Mutating a minibinder against an Immunity protein 63 domain-containing protein

Target, from an unclassified Pseudodesulfovibrio: MKTIKELQNELLRIGQIINANEDYLRIGEGVDVIIDVKIHGDEYHYIVIERGNEQKRIITNSSFELMFLFISSAAFSLSSRYAANNKIPGQDFRRLMFQHYLELLRRIGPRWEKRGQQKIDEILKKYPYEDE

Starting binder: MSIREEVLEYARKEAELLFEKVKDIEDPWEQKMTIMEYQAELDIKVENYLISQGASSKEINRILVSVAGVVKLYLIKKLRELR

Here is the predicted structure of the unmutated complex.
């Protein structure tokens, strides 16, 4: 189990590798939306709070999965901007976005890239690419 | 009005337009992707404007997070009201 401080330090370190906006990676900080983490026994609770109201709670005993929740969100933000800046007419926006998302995660490490590919595969199974 | 307040006011107006664009999209994933694409384009516009005004990278990053928060909160509220 990692402490909240260890999680925060690791998230910021990883964020630097992909040049993420660090404000997306801060635990328990924010103005309008706060992502908090609580430790209950051997479980991490990832909690989305909007104006003081809990909106979502995800429970995991894996520090990797917990950190992936933060890092995946930051990587999607970066990759959506990359895709918007490099739009290819007639191509599904997600093709370039997902390609860049995986490139960012590969910079962190192969475990991160594999987990990100898994996330993308789940999305595409439900919502295949639609070029036009 | 400060540059931050000006940008956040612009973001609120853009959130209203985005809601009108997506409120009738029935497929939840299509709705989510439309929002994400719109937000990415909005972030680019805000960043370019802030650069033109001489804002530092730290100021830009902080304001972009606030912009994303304002838009998301507005959409969550309005989309819940439709249900």

All structures here were computed rather than measured, as was every verdict on whether a change helped, hurt or maintained binding.

The first step was Ala40Glu, in the binder's second helix, where the alanine rested against the target's Ser80. Compared with the starting design, it was predicted to reduce affinity sharply. The variant could not be placed reliably on the target, probably because a long, charged side chain did not fit where a methyl group had sat. The starting sequence remained the working design.

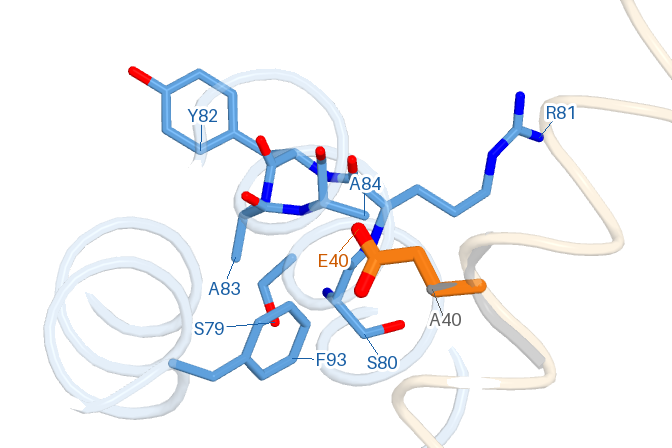
Ala40Glu laid onto the earlier design's pose near target Ser80, Arg81 and Ala84, with the old side chain gray, the new one orange and target residues blue. Throughout, dashed lines are the polar contacts of just the one model drawn; a bond that most other predictions lack is treated as absent in the text.

Leu73Ile changed a third-helix residue that lay against Val33 and Glu50 in the target's strands. For predicted binding, it was about neutral and was not kept. Isoleucine touched both residues, along with target Asp32 and Arg51, so either hydrophobic shape seemed to serve.

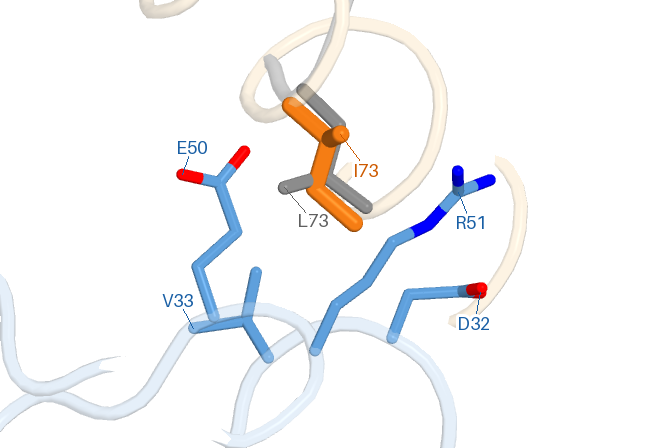
Leu73Ile with target Asp32, Val33, Glu50 and Arg51.

Ser57Lys + Val70Tyr altered two third-helix positions. The serine had no lasting contact with the target, and the valine only grazed its Asp32. The pair improved predicted affinity and became the working design. Neither new residue held a steady contact, so the interface offered no explanation, and neither mutation could be credited alone.

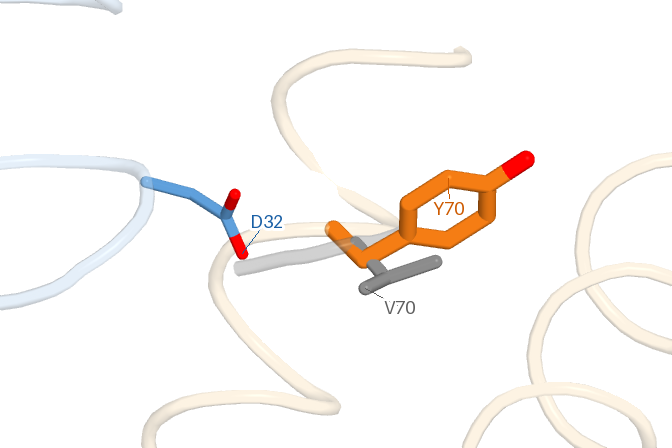
Val70Tyr beside target Asp32.

Tyr70Arg then replaced that tyrosine, which had no consistent partner. The model said this strengthened the interface, and it was carried forward. Arginine formed a salt bridge with Asp32 in a target loop, while also coming near the like-charged target Arg51. The bridge might have helped, though so might simply removing the aromatic ring.

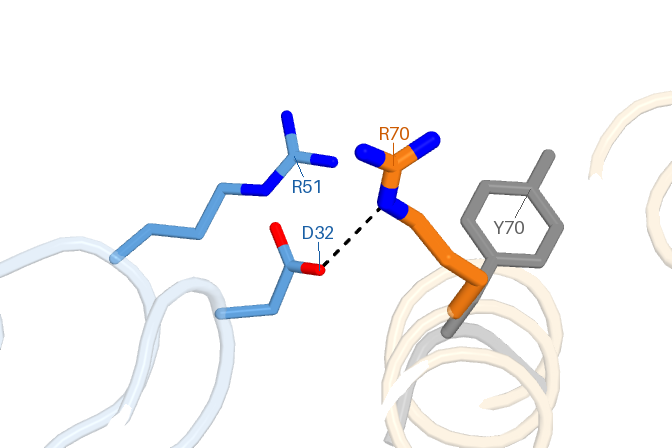
Tyr70Arg with target Asp32 and Arg51.

Asn61Ser shortened a third-helix residue that leaned on target Asn21 and shared a backbone hydrogen bond with it. The variant was expected to bind less tightly than the working design and was dropped. Serine kept the hydrogen bond but lost the packing, suggesting that asparagine's extra bulk was useful against this loop.

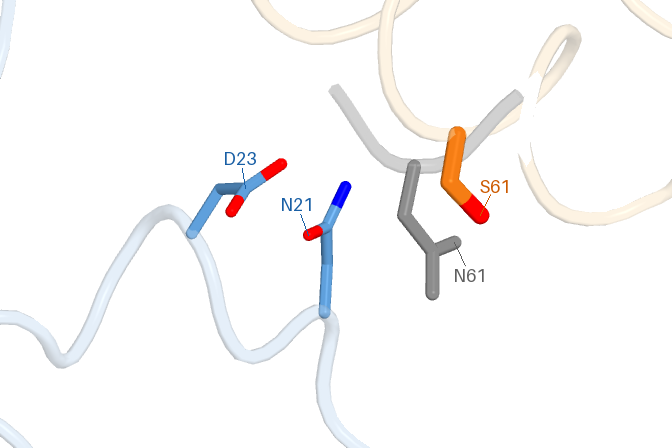
Asn61Ser near target Asn21 and Asp23.

Ala40Gln returned to the binder's alanine, which in the working design nestled against target Ser80 and Arg81. It was predicted to reduce affinity greatly and was discarded. Again, no dependable complex emerged. Glutamine is about the size of glutamate but uncharged, so lack of room against the target helix was the likelier problem for both.

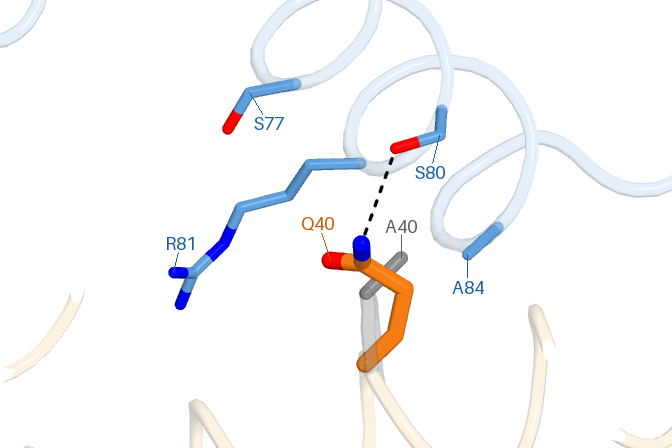
Ala40Gln with target Ser77, Ser80, Arg81 and Ala84.

Leu73Lys put a charge where leucine now covered target Asp32, Val33, Glu50 and Arg51. For modelled binding, it was detrimental, and leucine stayed. Lysine gave up that packing and sat near the target's positive Arg51. The binder's Lys72 also lost its salt bridge to Glu50, and its Glu37 stopped packing against Lys87. Despite the acidic residues nearby, this patch apparently preferred a hydrophobic partner such as leucine or isoleucine.

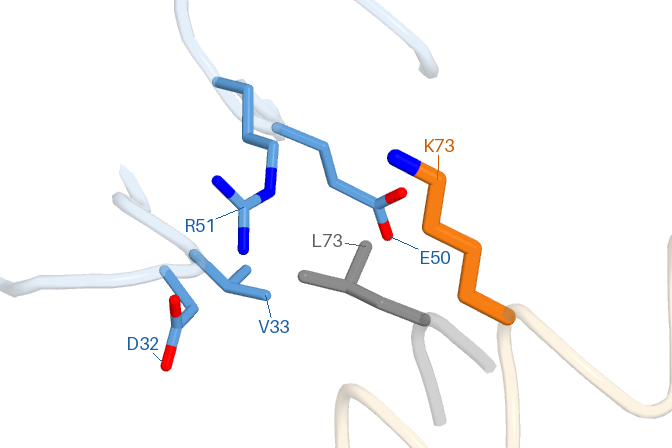
Leu73Lys with target Asp32, Val33, Glu50 and Arg51.

Glu37Trp + Ile44Glu changed two second-helix residues. Glu37 had lain against target Lys87 and Phe93, forming a salt bridge with the lysine, while Ile44 had covered target Ala84 and Asn85. Together the mutations weakened predicted affinity and were not kept. Tryptophan touched Ala84, Lys87 and Phe93 but could not replace the salt bridge. The new glutamate paired with target Arg81 and hydrogen bonded to Asn85, and the binder's Asp43 settled against Arg81. Losing the original bridge or the isoleucine's packing may have outweighed these gains, but the two effects could not be separated.

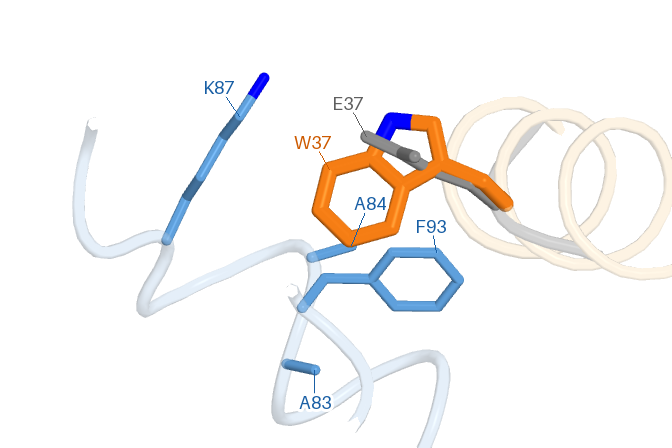
Glu37Trp with target Ala83, Ala84, Lys87 and Phe93.

Ala68Glu enlarged a third-helix residue that only brushed target Tyr24. The model said it weakened the interface, so alanine was retained. Glutamate hydrogen bonded to Tyr24 and the binder's Asp43 gained packing against Arg81, but its Leu73 came away from target Val33. Making room for the glutamate may have shifted the helix, and one hydrogen bond often fails to repay the cost of stripping water from a charge.

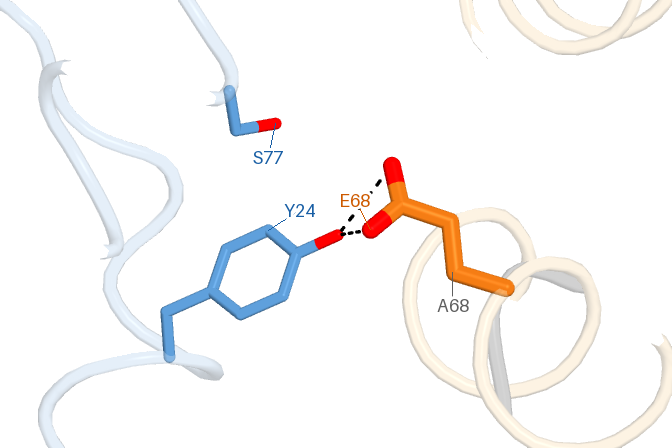
Ala68Glu near target Tyr24 and Ser77.

Val65Ile + Arg70Tyr combined two third-helix mutations. The valine had rested on target Asp23 and Tyr24, and the arginine had paired with Asp32, close to Arg51. This variant was expected to bind far less tightly than the working design and was set aside. Isoleucine kept valine's contacts and reached target Asn21, tyrosine found no steady partner, and the binder's Arg62 lost its backbone hydrogen bond to Asp23. Going back to tyrosine undid an earlier gain and probably explained part of the drop. Crowding by isoleucine may have added to it, but that mutation was not tested alone.

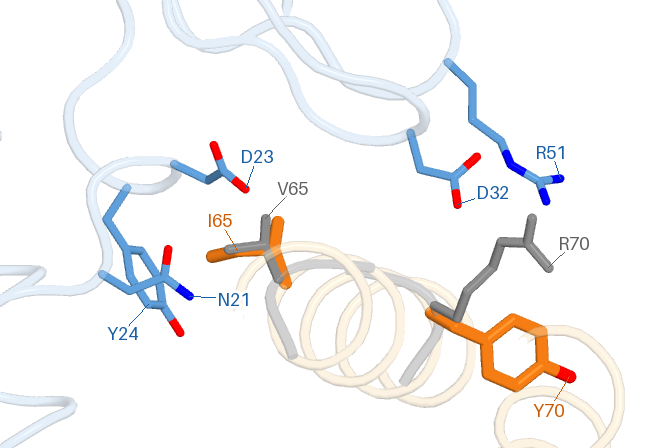
Val65Ile + Arg70Tyr with target Asn21, Asp23, Tyr24, Asp32 and Arg51.

Arg80Tyr replaced a residue near the end of the binder's third helix that hydrogen bonded to target Gln55. It was predicted to roughly preserve affinity, and the working design kept arginine. Tyrosine made no lasting contact, which suggested that the hydrogen bond contributed little.

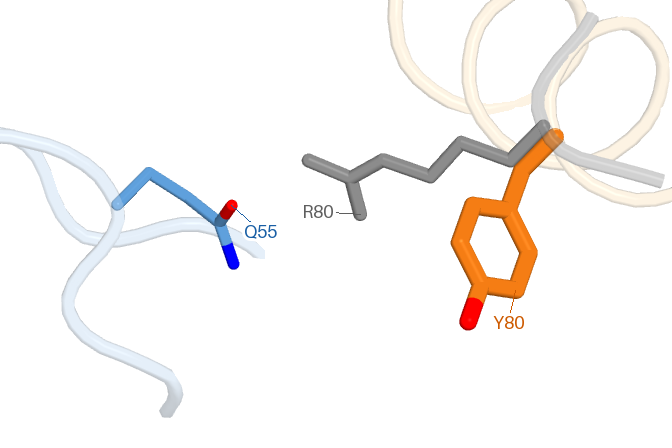
Arg80Tyr beside target Gln55.

Trp29Glu swapped out a large second-helix aromatic that lay across target Arg94, Ile123 and Tyr127. For predicted binding, the mutation was beneficial, and it joined the working design. Glutamate retained only the contact with Tyr127, so packing did not account for the gain. A more polar side chain may have suited the neighborhood of Arg94, although no salt bridge appeared.

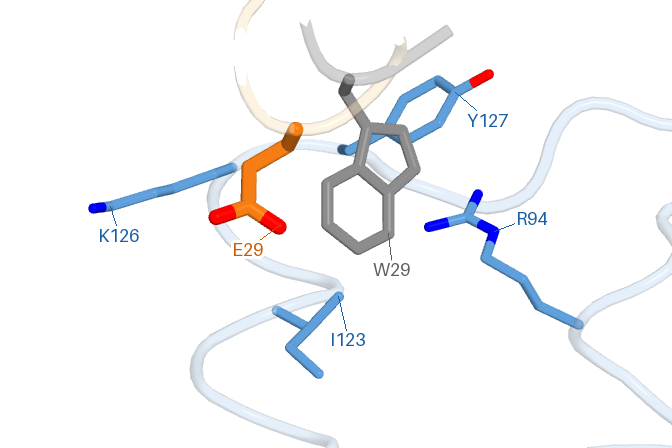
Trp29Glu with target Arg94, Ile123, Lys126 and Tyr127.

Glu47Arg reversed the charge of a second-helix residue that formed a salt bridge with target Arg81. It severely weakened predicted affinity and was dropped. The new arginine pressed against Arg81, putting like charges together, and the binder's Ala40 lost its hold on that same residue. The binder's Arg70 also moved away from target Arg51. Turning an attraction into a repulsion was the likely cause.

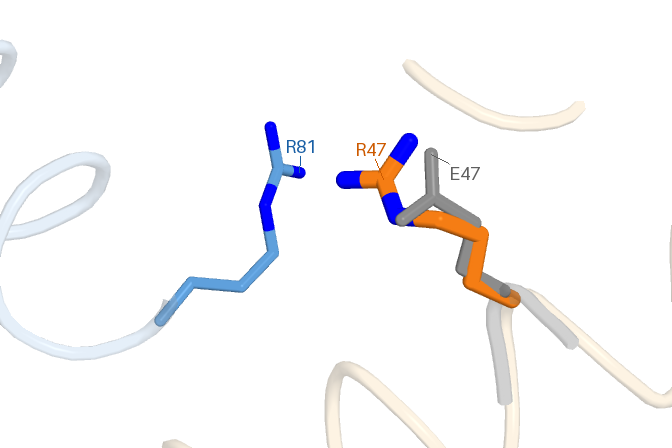
Glu47Arg beside target Arg81.

Asp43Glu lengthened a nearby binder acid that at this point made only glancing contact with target Arg81. The model said this weakened the interface, and aspartate stayed. Glutamate skimmed target Tyr24, Ser77 and Arg81 without engaging any firmly. Those contacts gave no clear reason, though the extra methylene may have been awkward to fit one turn from Ala40.

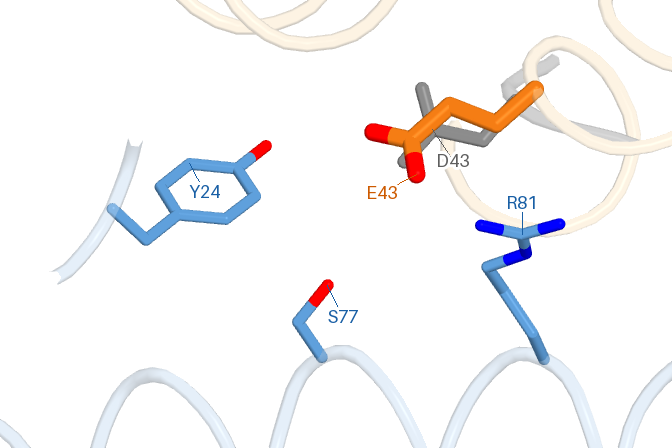
Asp43Glu with target Tyr24, Ser77 and Arg81.

Arg70Ala cut back the binder arginine that paired with target Asp32 and sat near Arg51. The variant was expected to bind about as well as the working design, which was left unchanged. Alanine hardly reached Asp32. Elsewhere, the binder's Asp43 gained packing against Arg81 and its Ile44 lost contact with Ala84. The salt bridge therefore looked dispensable, perhaps because repulsion from Arg51 had offset it. Arginine's earlier advantage may have come mostly from replacing tyrosine.

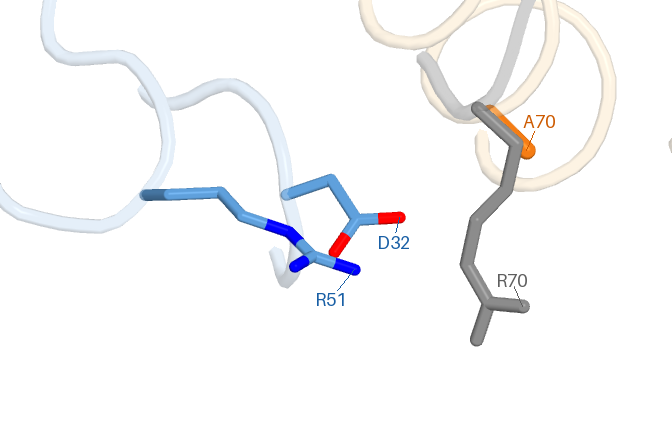
Arg70Ala with target Asp32 and Arg51.

Arg62Tyr changed a third-helix residue that shared a backbone hydrogen bond with target Asp23. It was predicted to leave affinity about the same and was not adopted. Tyrosine kept the bond and added packing against target Val31. The bond evidently did not require arginine, and the extra contact brought no clear benefit.

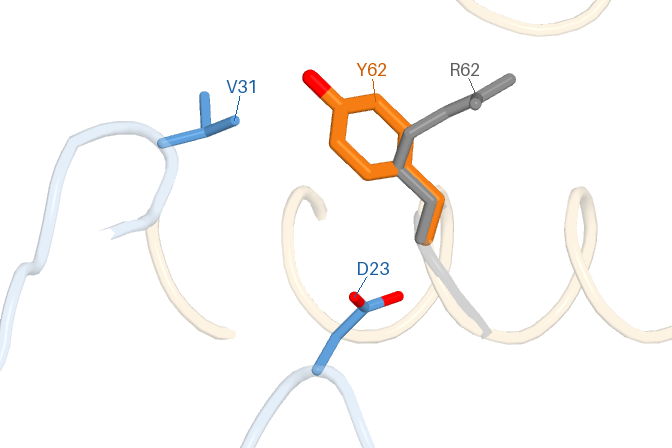
Arg62Tyr near target Asp23 and Val31.

Leu64Phe introduced a ring in the third helix, where leucine lightly touched target Asn21, Tyr24 and Arg81. For modelled binding, it was highly detrimental, and leucine was kept. The variant had no trustworthy placement on the target. Light contact need not mean spare room, and the rigid ring may have clashed with the target or disturbed the binder's own helices.

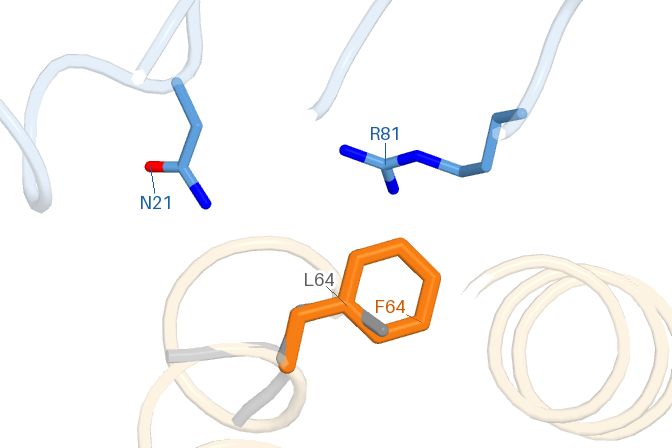
Leu64Phe near target Asn21 and Arg81.

Glu29Tyr revisited the binder glutamate that rested on target Tyr127. It improved predicted affinity and was carried forward. Tyrosine kept that contact, packed against target Arg94 and hydrogen bonded to it. Both glutamate and tyrosine have an oxygen at the tip, which tryptophan lacks, and tyrosine may have done best by combining that polar end with a ring for packing.

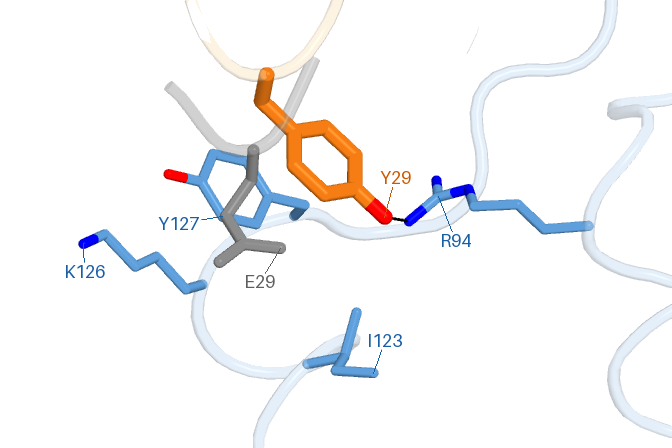
Glu29Tyr with target Arg94, Ile123, Lys126 and Tyr127.

That variant was the best design overall. It carried Trp29Tyr + Ser57Lys + Val70Arg relative to the start, had a confidently modelled interface and was predicted to bind far better than the starting binder.

Final binder: MSIREEVLEYARKEAELLFEKVKDIEDPYEQKMTIMEYQAELDIKVENYLISQGASKKEINRILVSVAGRVKLYLIKKLRELR

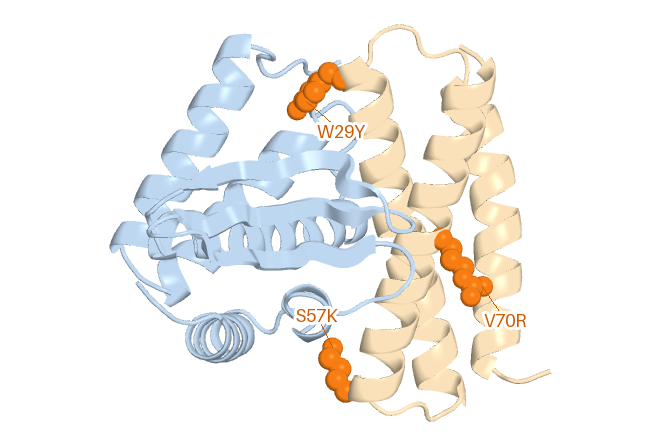
The final complex, with the target pale blue, the binder pale orange and the side chains that differ from the start as orange spheres.

Against this target, the predictions favored a close fit between the binder's second helix and the target helix bearing Ser80 and Arg81. That meant a small residue at binder position 40, an acid at 47 to pair with Arg81, and aspartate over glutamate at 43. Binder Glu37 and Ile44 were better kept than replaced together, and tyrosine was the best residue tried at 29, facing target Arg94 and Tyr127. Binder Met33, Met36 and Glu41 also contacted the target but were never varied.

On the third helix, the predictions favored asparagine at 61 against target Asn21, leucine at 64, alanine at 68, and leucine or isoleucine at 73 over target Val33. Binder Val65 sat on target Asp23 and Tyr24, and Lys72 paired with Glu50, though neither was tested alone. Positions 62 and 80 tolerated tyrosine, while 70 did better with arginine or alanine. The changes to avoid were added bulk at 40, 64 or 68 and positive charge at 47 or 73, facing the target's arginines. A new hydrogen bond or salt bridge was not, by itself, a reliable sign of better predicted binding.